Designing a minibinder against the bacterial ribonuclease P protein component

The target was the protein component of bacterial ribonuclease P: MNTENEAEDRRLRRTERLLDGRDYRRVSRKGRRLTSRGFVMLVSPSRETETEQGPQAARLGMSASRRVGNAVTRNRVKRQIREWYRAEKHIIPGGKDYVLIVRRPAAGMSSGEIRQMLSRLIDQMSAKSQAGAVSRR

The binder started from this sequence: MITEELVDKFKNAFAGFAAYADSQGEEDVDEEEFLKMFKEDYKEEFDKEYVNEDFDALLKELLKKFDEILDE

The two are predicted to dock like this:
Amino acid sequence: MNTENEAEDRRLRRTERLLDGRDYRRVSRKGRRLTSRGFVMLVSPSRETETEQGPQAARLGMSASRRVGNAVTRNRVKRQIREWYRAEKHIIPGGKDYVLIVRRPAAGMSSGEIRQMLSRLIDQMSAKSQAGAVSRR
Amino acid sequence: MITEELVDKFKNAFAGFAAYADSQGEEDVDEEEFLKMFKEDYKEEFDKEYVNEDFDALLKELLKKFDEILDE
Repeated sequence: MNTENEAEDRRLRRTERLLDGRDYRRVSRKGRRLTSRGFVMLVSPSRETETEQGPQAARLGMSASRRVGNAVTRNRVKRQIREWYRAEKHIIPGGKDYVLIVRRPAAGMSSGEIRQMLSRLIDQMSAKSQAGAVSRR
Repeated sequence: MITEELVDKFKNAFAGFAAYADSQGEEDVDEEEFLKMFKEDYKEEFDKEYVNEDFDALLKELLKKFDEILDE
């Protein structure tokens, strides 16, 4: 990827972003909350009627408020989240909408720590999903 | 009265609102607009329980404490 393509490649694709305020509200009202050091994640099933072929890739919204740190810090953490998503999308369950909230401890984390804490959220979610599916059968 | 259920809903709603604002290129969260939206979305659920309270004042108190609670 070239410089401009790298910038586009670092940004989530339109189909991978939560763009509609109604979806943010739905995830906020109905989503399950998962926590790791420095992060909170809300997860809800996506609306299956959004595409002709059903739910697509995971869709992500993120938040890093001023309370986390200055703009440089907030943008750094958000950039690391996008890089993590691109690198790990093969293990991030599709058909789901995710809202990821940066908490103050993340401001001091290295890039490796950030990615570890984010991956830990996915591991927790997958374990709960498997347990839930077994219970419902 | 402020319950754990209300606090949890408040935290989740704020997260979603802030994430939406971020997606629109906004760096700061408009707290007054958030309170308006939260009130619209959740007031019906709590109207019966909070009929004798100033719901707006209650939510503003929650917002003042929210950063401390979230960062705990």

Every structure and binding effect described here was predicted by computer, not measured.

Incorporating p.Ala19Pro/p.Glu27Tyr/p.Glu72Leu into the binder reduced its predicted affinity. Neither the starting design nor this mutant could be placed reliably on the target, so contacts offered no explanation, although a proline in the first helix may have disturbed the fold.

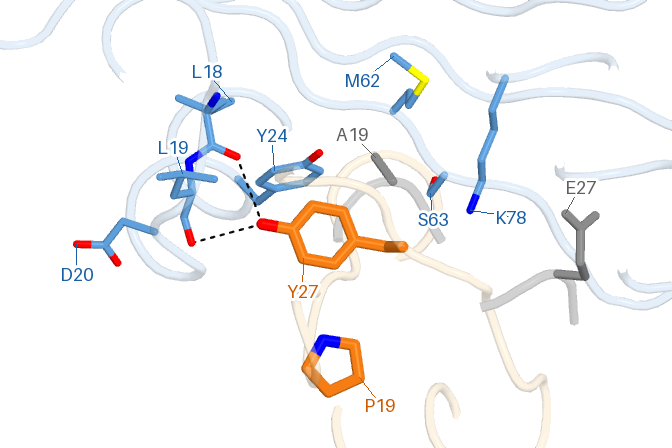
Binder mutations p.Glu27Tyr/p.Ala19Pro, with the old binder overlaid on the new pose, old side chains in gray, new ones in orange, and target residues including Tyr24, Met62 and Lys78 in blue. Only one of the repeated predictions is pictured each time, with dashes for its possible hydrogen bonds; a bond that most other predictions lack is treated as absent in the text.

The p.Asn12Gln/p.Ala19Glu/p.Asp67Trp mutant was predicted to bind worse than the starting design. It changed two residues in the first helix and put a bulky aromatic in the third, but its position on the target was too uncertain to interpret. The parent sequence stayed the same.

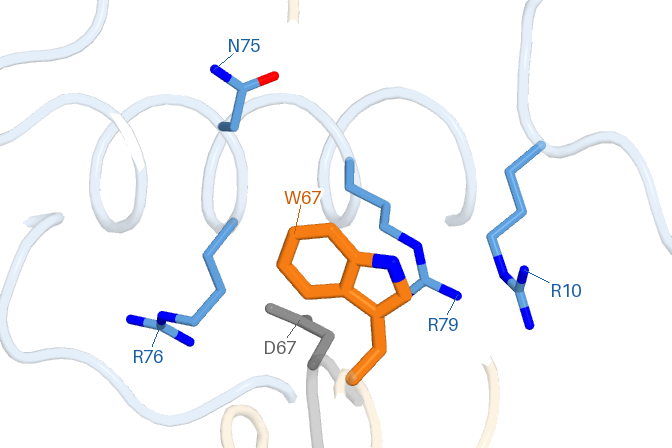
Binder mutation p.Asp67Trp with target Arg10, Asn75, Arg76 and Arg79, the old binder overlaid on the new pose.

Relative to the parent sequence, p.Asp8Asn/p.Ala19Asn/p.Glu45Phe was expected to bind worse. It removed an acid from each of the first two helices and made position 19 polar. Again, no dependable binding mode emerged to explain the result.

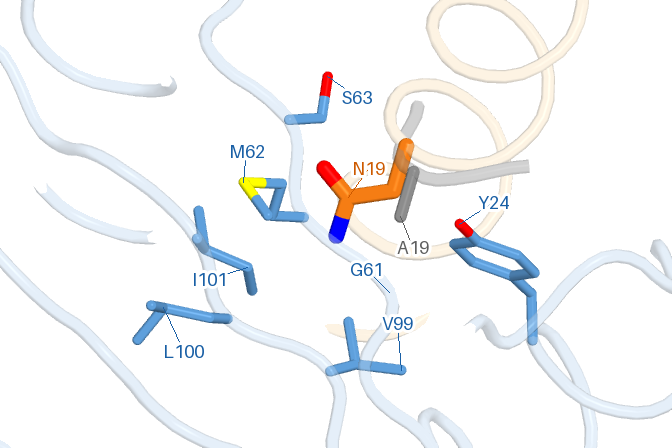
Binder mutation p.Ala19Asn with target Tyr24, Gly61, Met62 and Val99.

When the binder underwent p.Lys11Met, the complex was predicted to form more readily, and this mutant became the parent sequence. The binder now had a credible position on the target, yet Met11, in the first helix, only grazed target Arg33. So faint a contact explained little. Removing a positive charge near that arginine may have mattered more than any new packing.

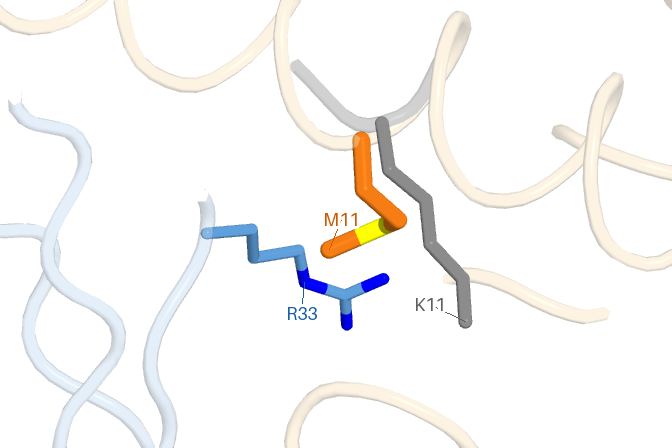
Binder mutation p.Lys11Met with target Arg33.

Incorporating p.Asp22Ser/p.Glu31Arg/p.Glu45Pro left predicted affinity about the same, and the mutations were not kept. In the first helix, Ser22 traded a salt bridge with target Lys78 for a hydrogen bond to the backbone of target Met62. In the second, Arg31 gave up a salt bridge with target Arg67, while position 45 made no lasting contact before or after. Binder Asp71 picked up the pairing with Arg67, perhaps offsetting the losses.

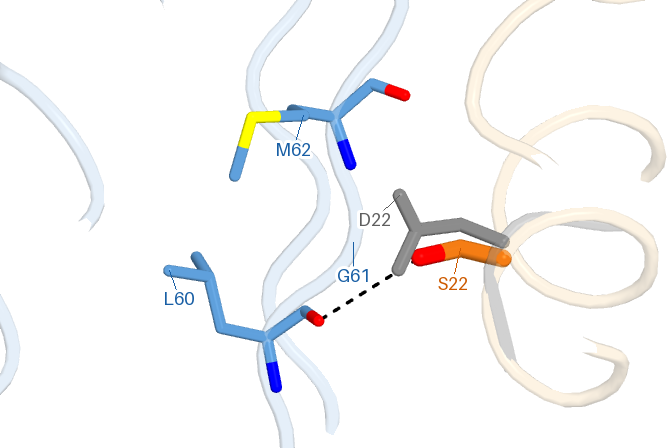
Binder mutation p.Asp22Ser with target Leu60, Gly61 and Met62, the old binder overlaid on the new pose.

The p.Ala19Thr/p.Tyr20Trp/p.Asp71Gln mutant was predicted to bind about as well as the parent sequence, which was retained. Binder position 19 moved from target Tyr24 and Met62 to Leu18 and Gly61. Trp20 only brushed target Gly21 and Tyr24, where tyrosine had covered a wider patch. In the third helix, Gln71 replaced a salt bridge to target Arg104 with hydrogen bonds to that residue and the target's Arg67 backbone. New contacts elsewhere, including a salt bridge from binder Glu4 to target Arg33, may have compensated.

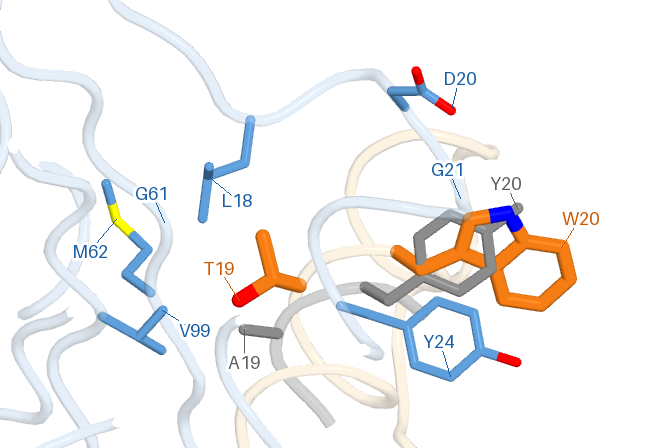
Binder mutations p.Ala19Thr/p.Tyr20Trp with target Leu18, Gly21, Tyr24 and Gly61.

Compared with the parent sequence, p.Ala19Ile/p.Glu31Arg/p.Ile69Thr was expected to bind worse. Ile19 left target Tyr24 and Met62 for Leu18, Gly61 and Val99, and Arg31 put a positive charge beside its former partner, target Arg67. In the third helix, Thr69 lost a backbone hydrogen bond to target Arg103. Binder Asp71 again paired with Arg67, apparently without making up the difference.

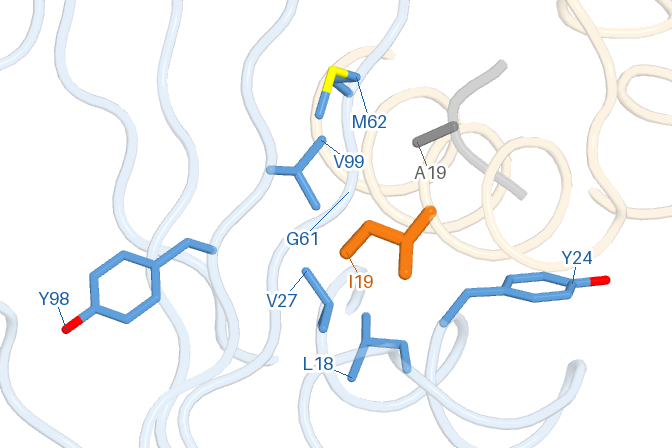
Binder mutation p.Ala19Ile with target Leu18, Tyr24, Gly61 and Val99.

With p.Tyr20Lys/p.Asp28Glu/p.Ile69Phe, the complex was predicted to form more readily, and all three mutations were carried forward. Phe69 kept the backbone hydrogen bond to target Arg103 and also lay against that residue and the strand residues Val40 and Ile101, a largely nonpolar surface suited to an aromatic ring. In the binder's loop, Glu28 formed a salt bridge with target Arg74, where aspartate had paired with Arg66. Lys20 covered less surface than tyrosine but still rested on target Tyr24. The added packing was a plausible source of the gain, though no mutant isolated it.

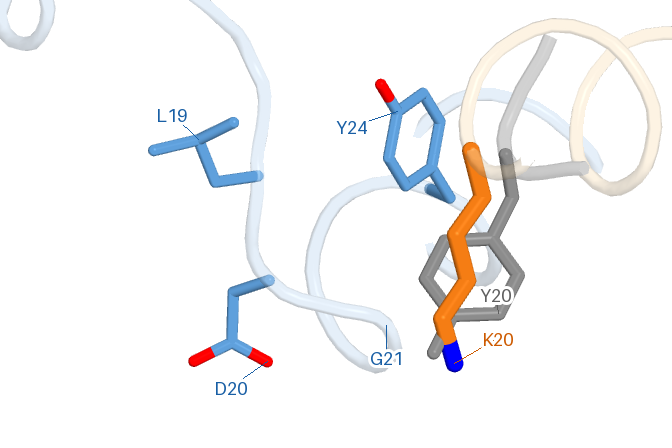
Binder mutation p.Tyr20Lys with target Leu19, Asp20, Gly21 and Tyr24.

Incorporating p.Ala19Ile/p.Leu63Asp/p.Leu70Asp sharply reduced predicted affinity, and the binder could no longer be placed reliably. In the parent sequence, Ala19 had nestled against target Tyr24, Gly61 and Met62. Leu70 had contacted target Arg67, Val68, Arg103 and Arg104, sharing a backbone hydrogen bond with the last. Leu63 had hardly reached the target, but turning two leucines of the third helix into acids may have damaged the binder's core as well as its interface.

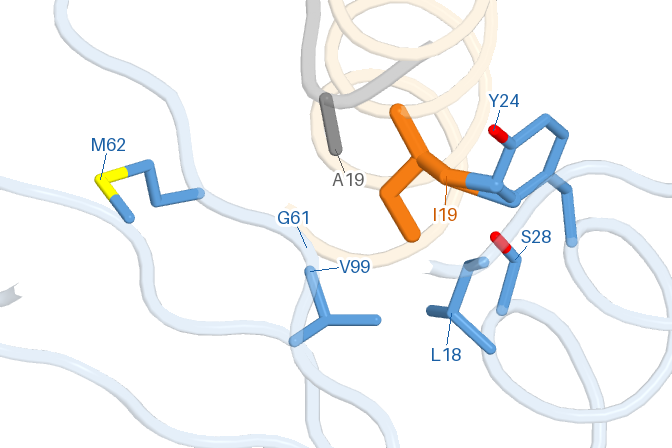
Binder mutation p.Ala19Ile with target Tyr24, Ser28, Gly61 and Met62.

The p.Ala15Thr/p.Asp67Leu/p.Glu72Gln mutant was predicted to bind better and became the parent sequence. In the first helix, Thr15 kept alanine's contact with target Ile101 and also reached Leu42, plausibly covering the nonpolar strand surface more fully. Leu67 gave up salt bridges with target Arg67 and Arg104 to lie against Arg67, and the terminal Gln72 exchanged a salt bridge with target Arg103 for a backbone hydrogen bond. The whole binder also shifted, and its Asp8 and Met11 gained contacts with target Arg33, so no single mutation could be credited.

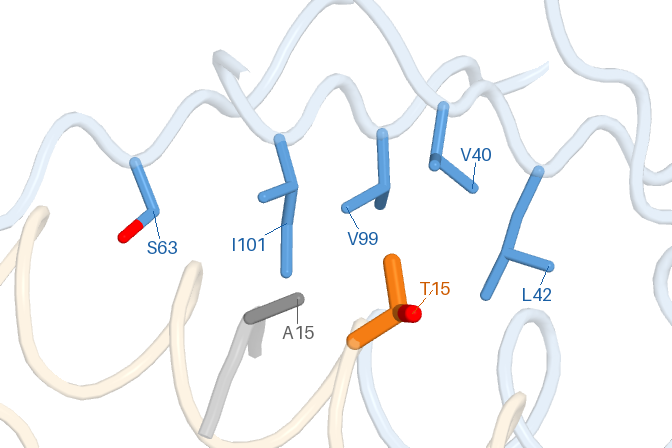
Binder mutation p.Ala15Thr with target Val40, Leu42 and Ile101.

Relative to the parent sequence, p.Phe17Gln/p.Asp22Arg/p.Tyr42Gln was expected to bind worse. Binder Asp22 had formed a salt bridge with target Lys78 and a hydrogen bond to the backbone of target Ala64. Arginine lost both and set two positive charges side by side, a likely penalty. Gln42, in the second helix, lost tyrosine's packing against target Arg29, while position 17 only skimmed target Ser28 in either form.

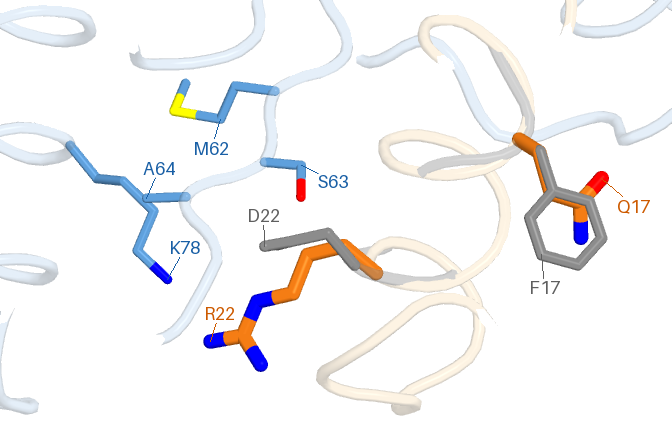
Binder mutations p.Asp22Arg/p.Phe17Gln with target Met62, Ser63, Ala64 and Lys78.

When the binder underwent p.Thr3Ser/p.Asp8Gly/p.Ser23Met, the complex was predicted to form about as readily, so the parent sequence stood. Position 3 had no stable contact either way. Gly8 lost the salt bridge to target Arg33 but kept the backbone hydrogen bond, which needs no side chain. In the first helix, Met23 reached target Leu19 as well as Tyr24, possibly balancing this and other lost polar contacts.

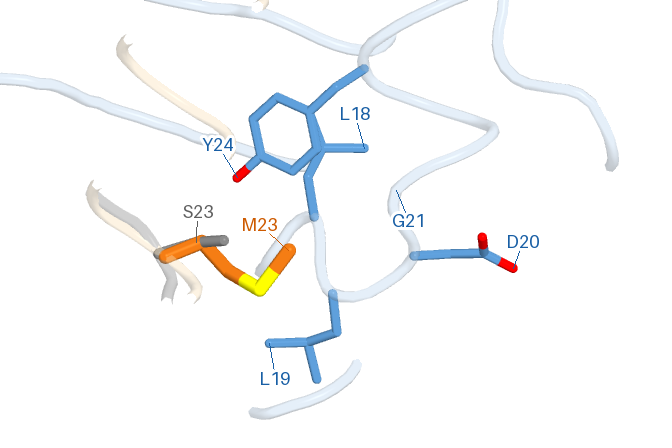
Binder mutation p.Ser23Met with target Leu19, Gly21 and Tyr24.

Incorporating p.Gly16Ala/p.Ser23Met/p.Glu40Lys did not appreciably alter predicted affinity, and the mutant was set aside. Ala16, in the first helix, settled against target Ser28, which glycine had only grazed. Met23 again added target Leu19, binder Asp22 again lost its hydrogen bond to target Ala64, and position 40 stayed off the interface.

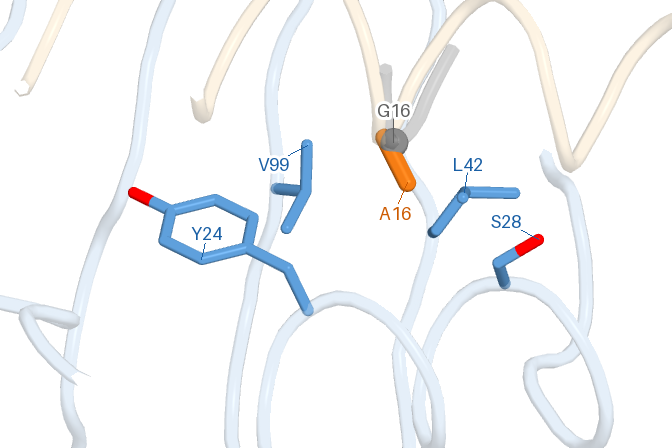
Binder mutation p.Gly16Ala with target Tyr24, Ser28, Leu42 and Val99.

The p.Gly16Glu mutant was predicted to bind far worse. Glycine had sat lightly against target Tyr24, Ser28 and Leu42. Glutamate pressed against the first two, while binder Ala19 lost its packing with target Met62. As the only mutation, it accounted for the drop, probably because a long, charged side chain was wedged into a tight, uncharged space and kept the helix from seating properly.

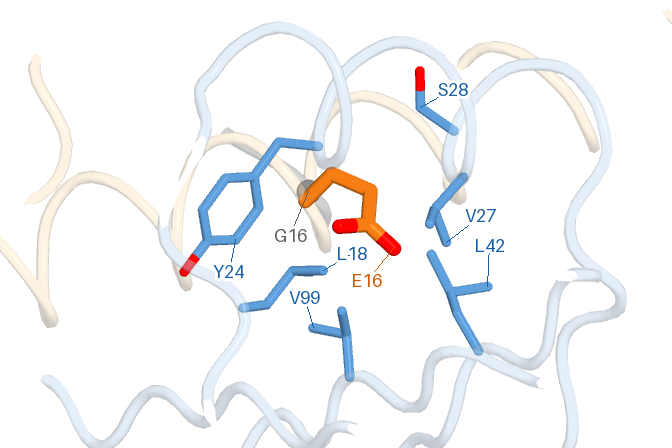
Binder mutation p.Gly16Glu with target Tyr24, Val27, Ser28 and Leu42.

Compared with the parent sequence, p.Met11Gln/p.Ala13Leu/p.Glu28Arg was expected to bind worse. In the first helix, Gln11 added a hydrogen bond to target Arg33 and Leu13 made firmer contact with target Ser28. However, Arg28 brought a positive charge close to target Arg66, and binder Ala19 again slipped off target Met62. Those costs may have outweighed the new contacts.

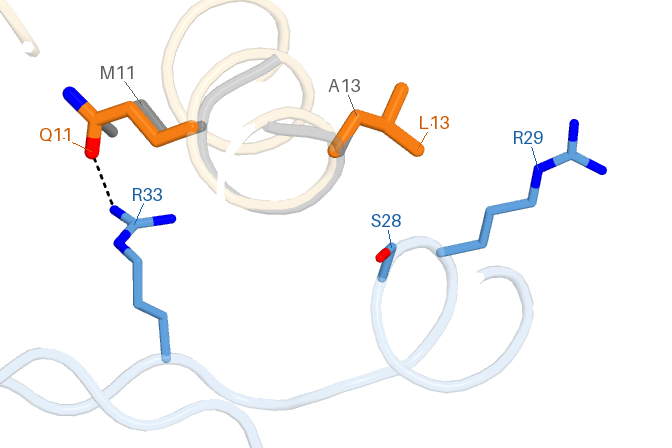
Binder mutations p.Met11Gln/p.Ala13Leu with target Ser28, Arg29 and Arg33.

With p.Asn12Gln/p.Lys20His/p.Asp41Leu, the complex was predicted to form far less readily. Binder Asn12 had hydrogen-bonded to target Arg33 and the backbone of target Gly31. The longer glutamine kept Gly31 and bonded to target Ser28 but let go of Arg33, as did the backbone of binder Asp8. In the second helix, Leu41 lost a backbone hydrogen bond to target Arg29. His20 preserved lysine's contacts, leaving the disrupted hydrogen bonds as the likelier cause.

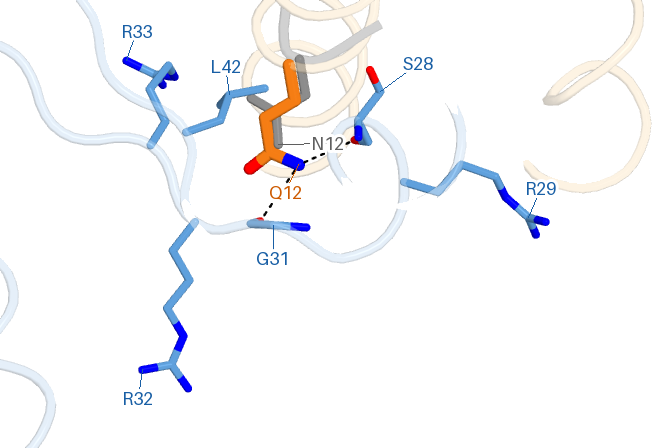
Binder mutation p.Asn12Gln with target Ser28, Gly31, Arg33 and Leu42.

Incorporating p.Ser23Thr/p.Phe69His/p.Leu70Phe greatly reduced predicted affinity. The more polar His69 still met target Arg103 but lost Thr35 and Val40. Phe70 kept leucine's contacts and added target Arg103, and Thr23 gained a hydrogen bond to target Tyr24. Elsewhere, binder Phe14 came away from target Ile101, and binder Ala19 and Asp22 from target Met62. Poorer nonpolar packing across the target's strands was a plausible explanation.

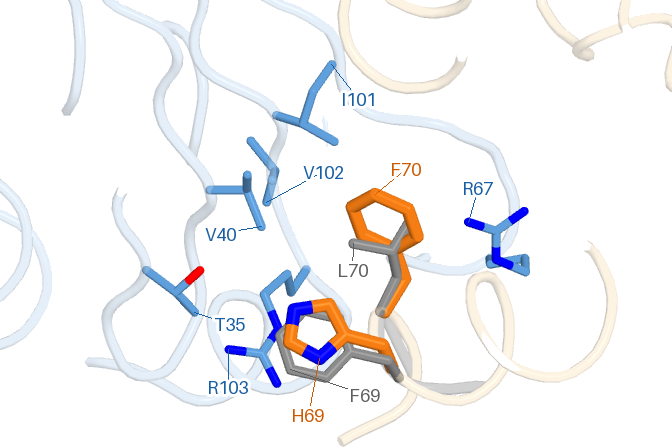
Binder mutations p.Leu70Phe/p.Phe69His with target Thr35, Val40, Ile101 and Arg103.

The best design overall carried p.Lys11Met/p.Ala15Thr/p.Tyr20Lys/p.Asp28Glu/p.Asp67Leu/p.Ile69Phe/p.Glu72Gln. It was predicted to bind far better than the starting design, through a confidently modelled interface.

Its sequence was: MITEELVDKFMNAFTGFAAKADSQGEEEVDEEEFLKMFKEDYKEEFDKEYVNEDFDALLKELLKKFLEFLDQ

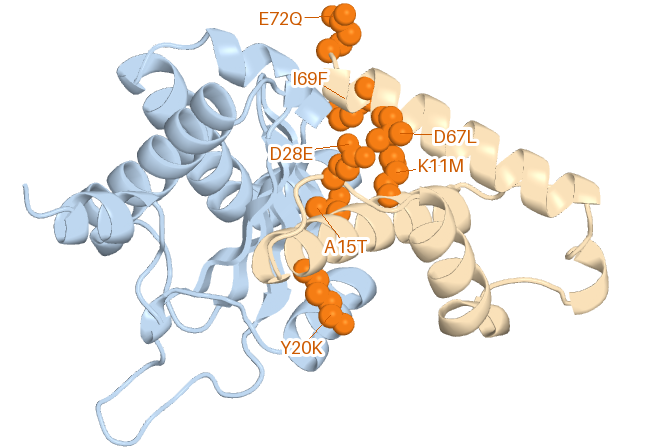
The final complex, with the target in pale blue, the binder in pale orange, and side chains that differ from the start as orange spheres.

The predictions favored a binder that covered the target's exposed strands with nonpolar surface. Binder Phe14, Thr15 and Leu70 met target Ile101, Thr15 also reached target Leu42, and Phe69 spanned target Thr35, Val40 and Arg103. Where the first helix lay closest, small residues were preferred: glycine or alanine at binder position 16, and alanine at 19, against target Tyr24 and Met62.

Around that center, the predictions favored acids facing the target's positive charges: binder Asp8 with target Arg33, Asp22 with Lys78, Glu27 with Arg66 and Arg74, Glu45 with Arg29, and Asp71 with Arg67 and Arg104. They also favored methionine over lysine at binder position 11, and the best design retained the hydrogen bonds of its Asn12 and of its backbone at 41, 69 and 70. Not every salt bridge was needed, since uncharged residues served at binder positions 67 and 72.

The clearest thing to avoid was glutamate at binder position 16. On the less direct evidence of combined mutations, the predictions also disfavored arginine at 22 or 28, glutamine at 12, histidine at 69, and acids in place of the leucines at 63 and 70.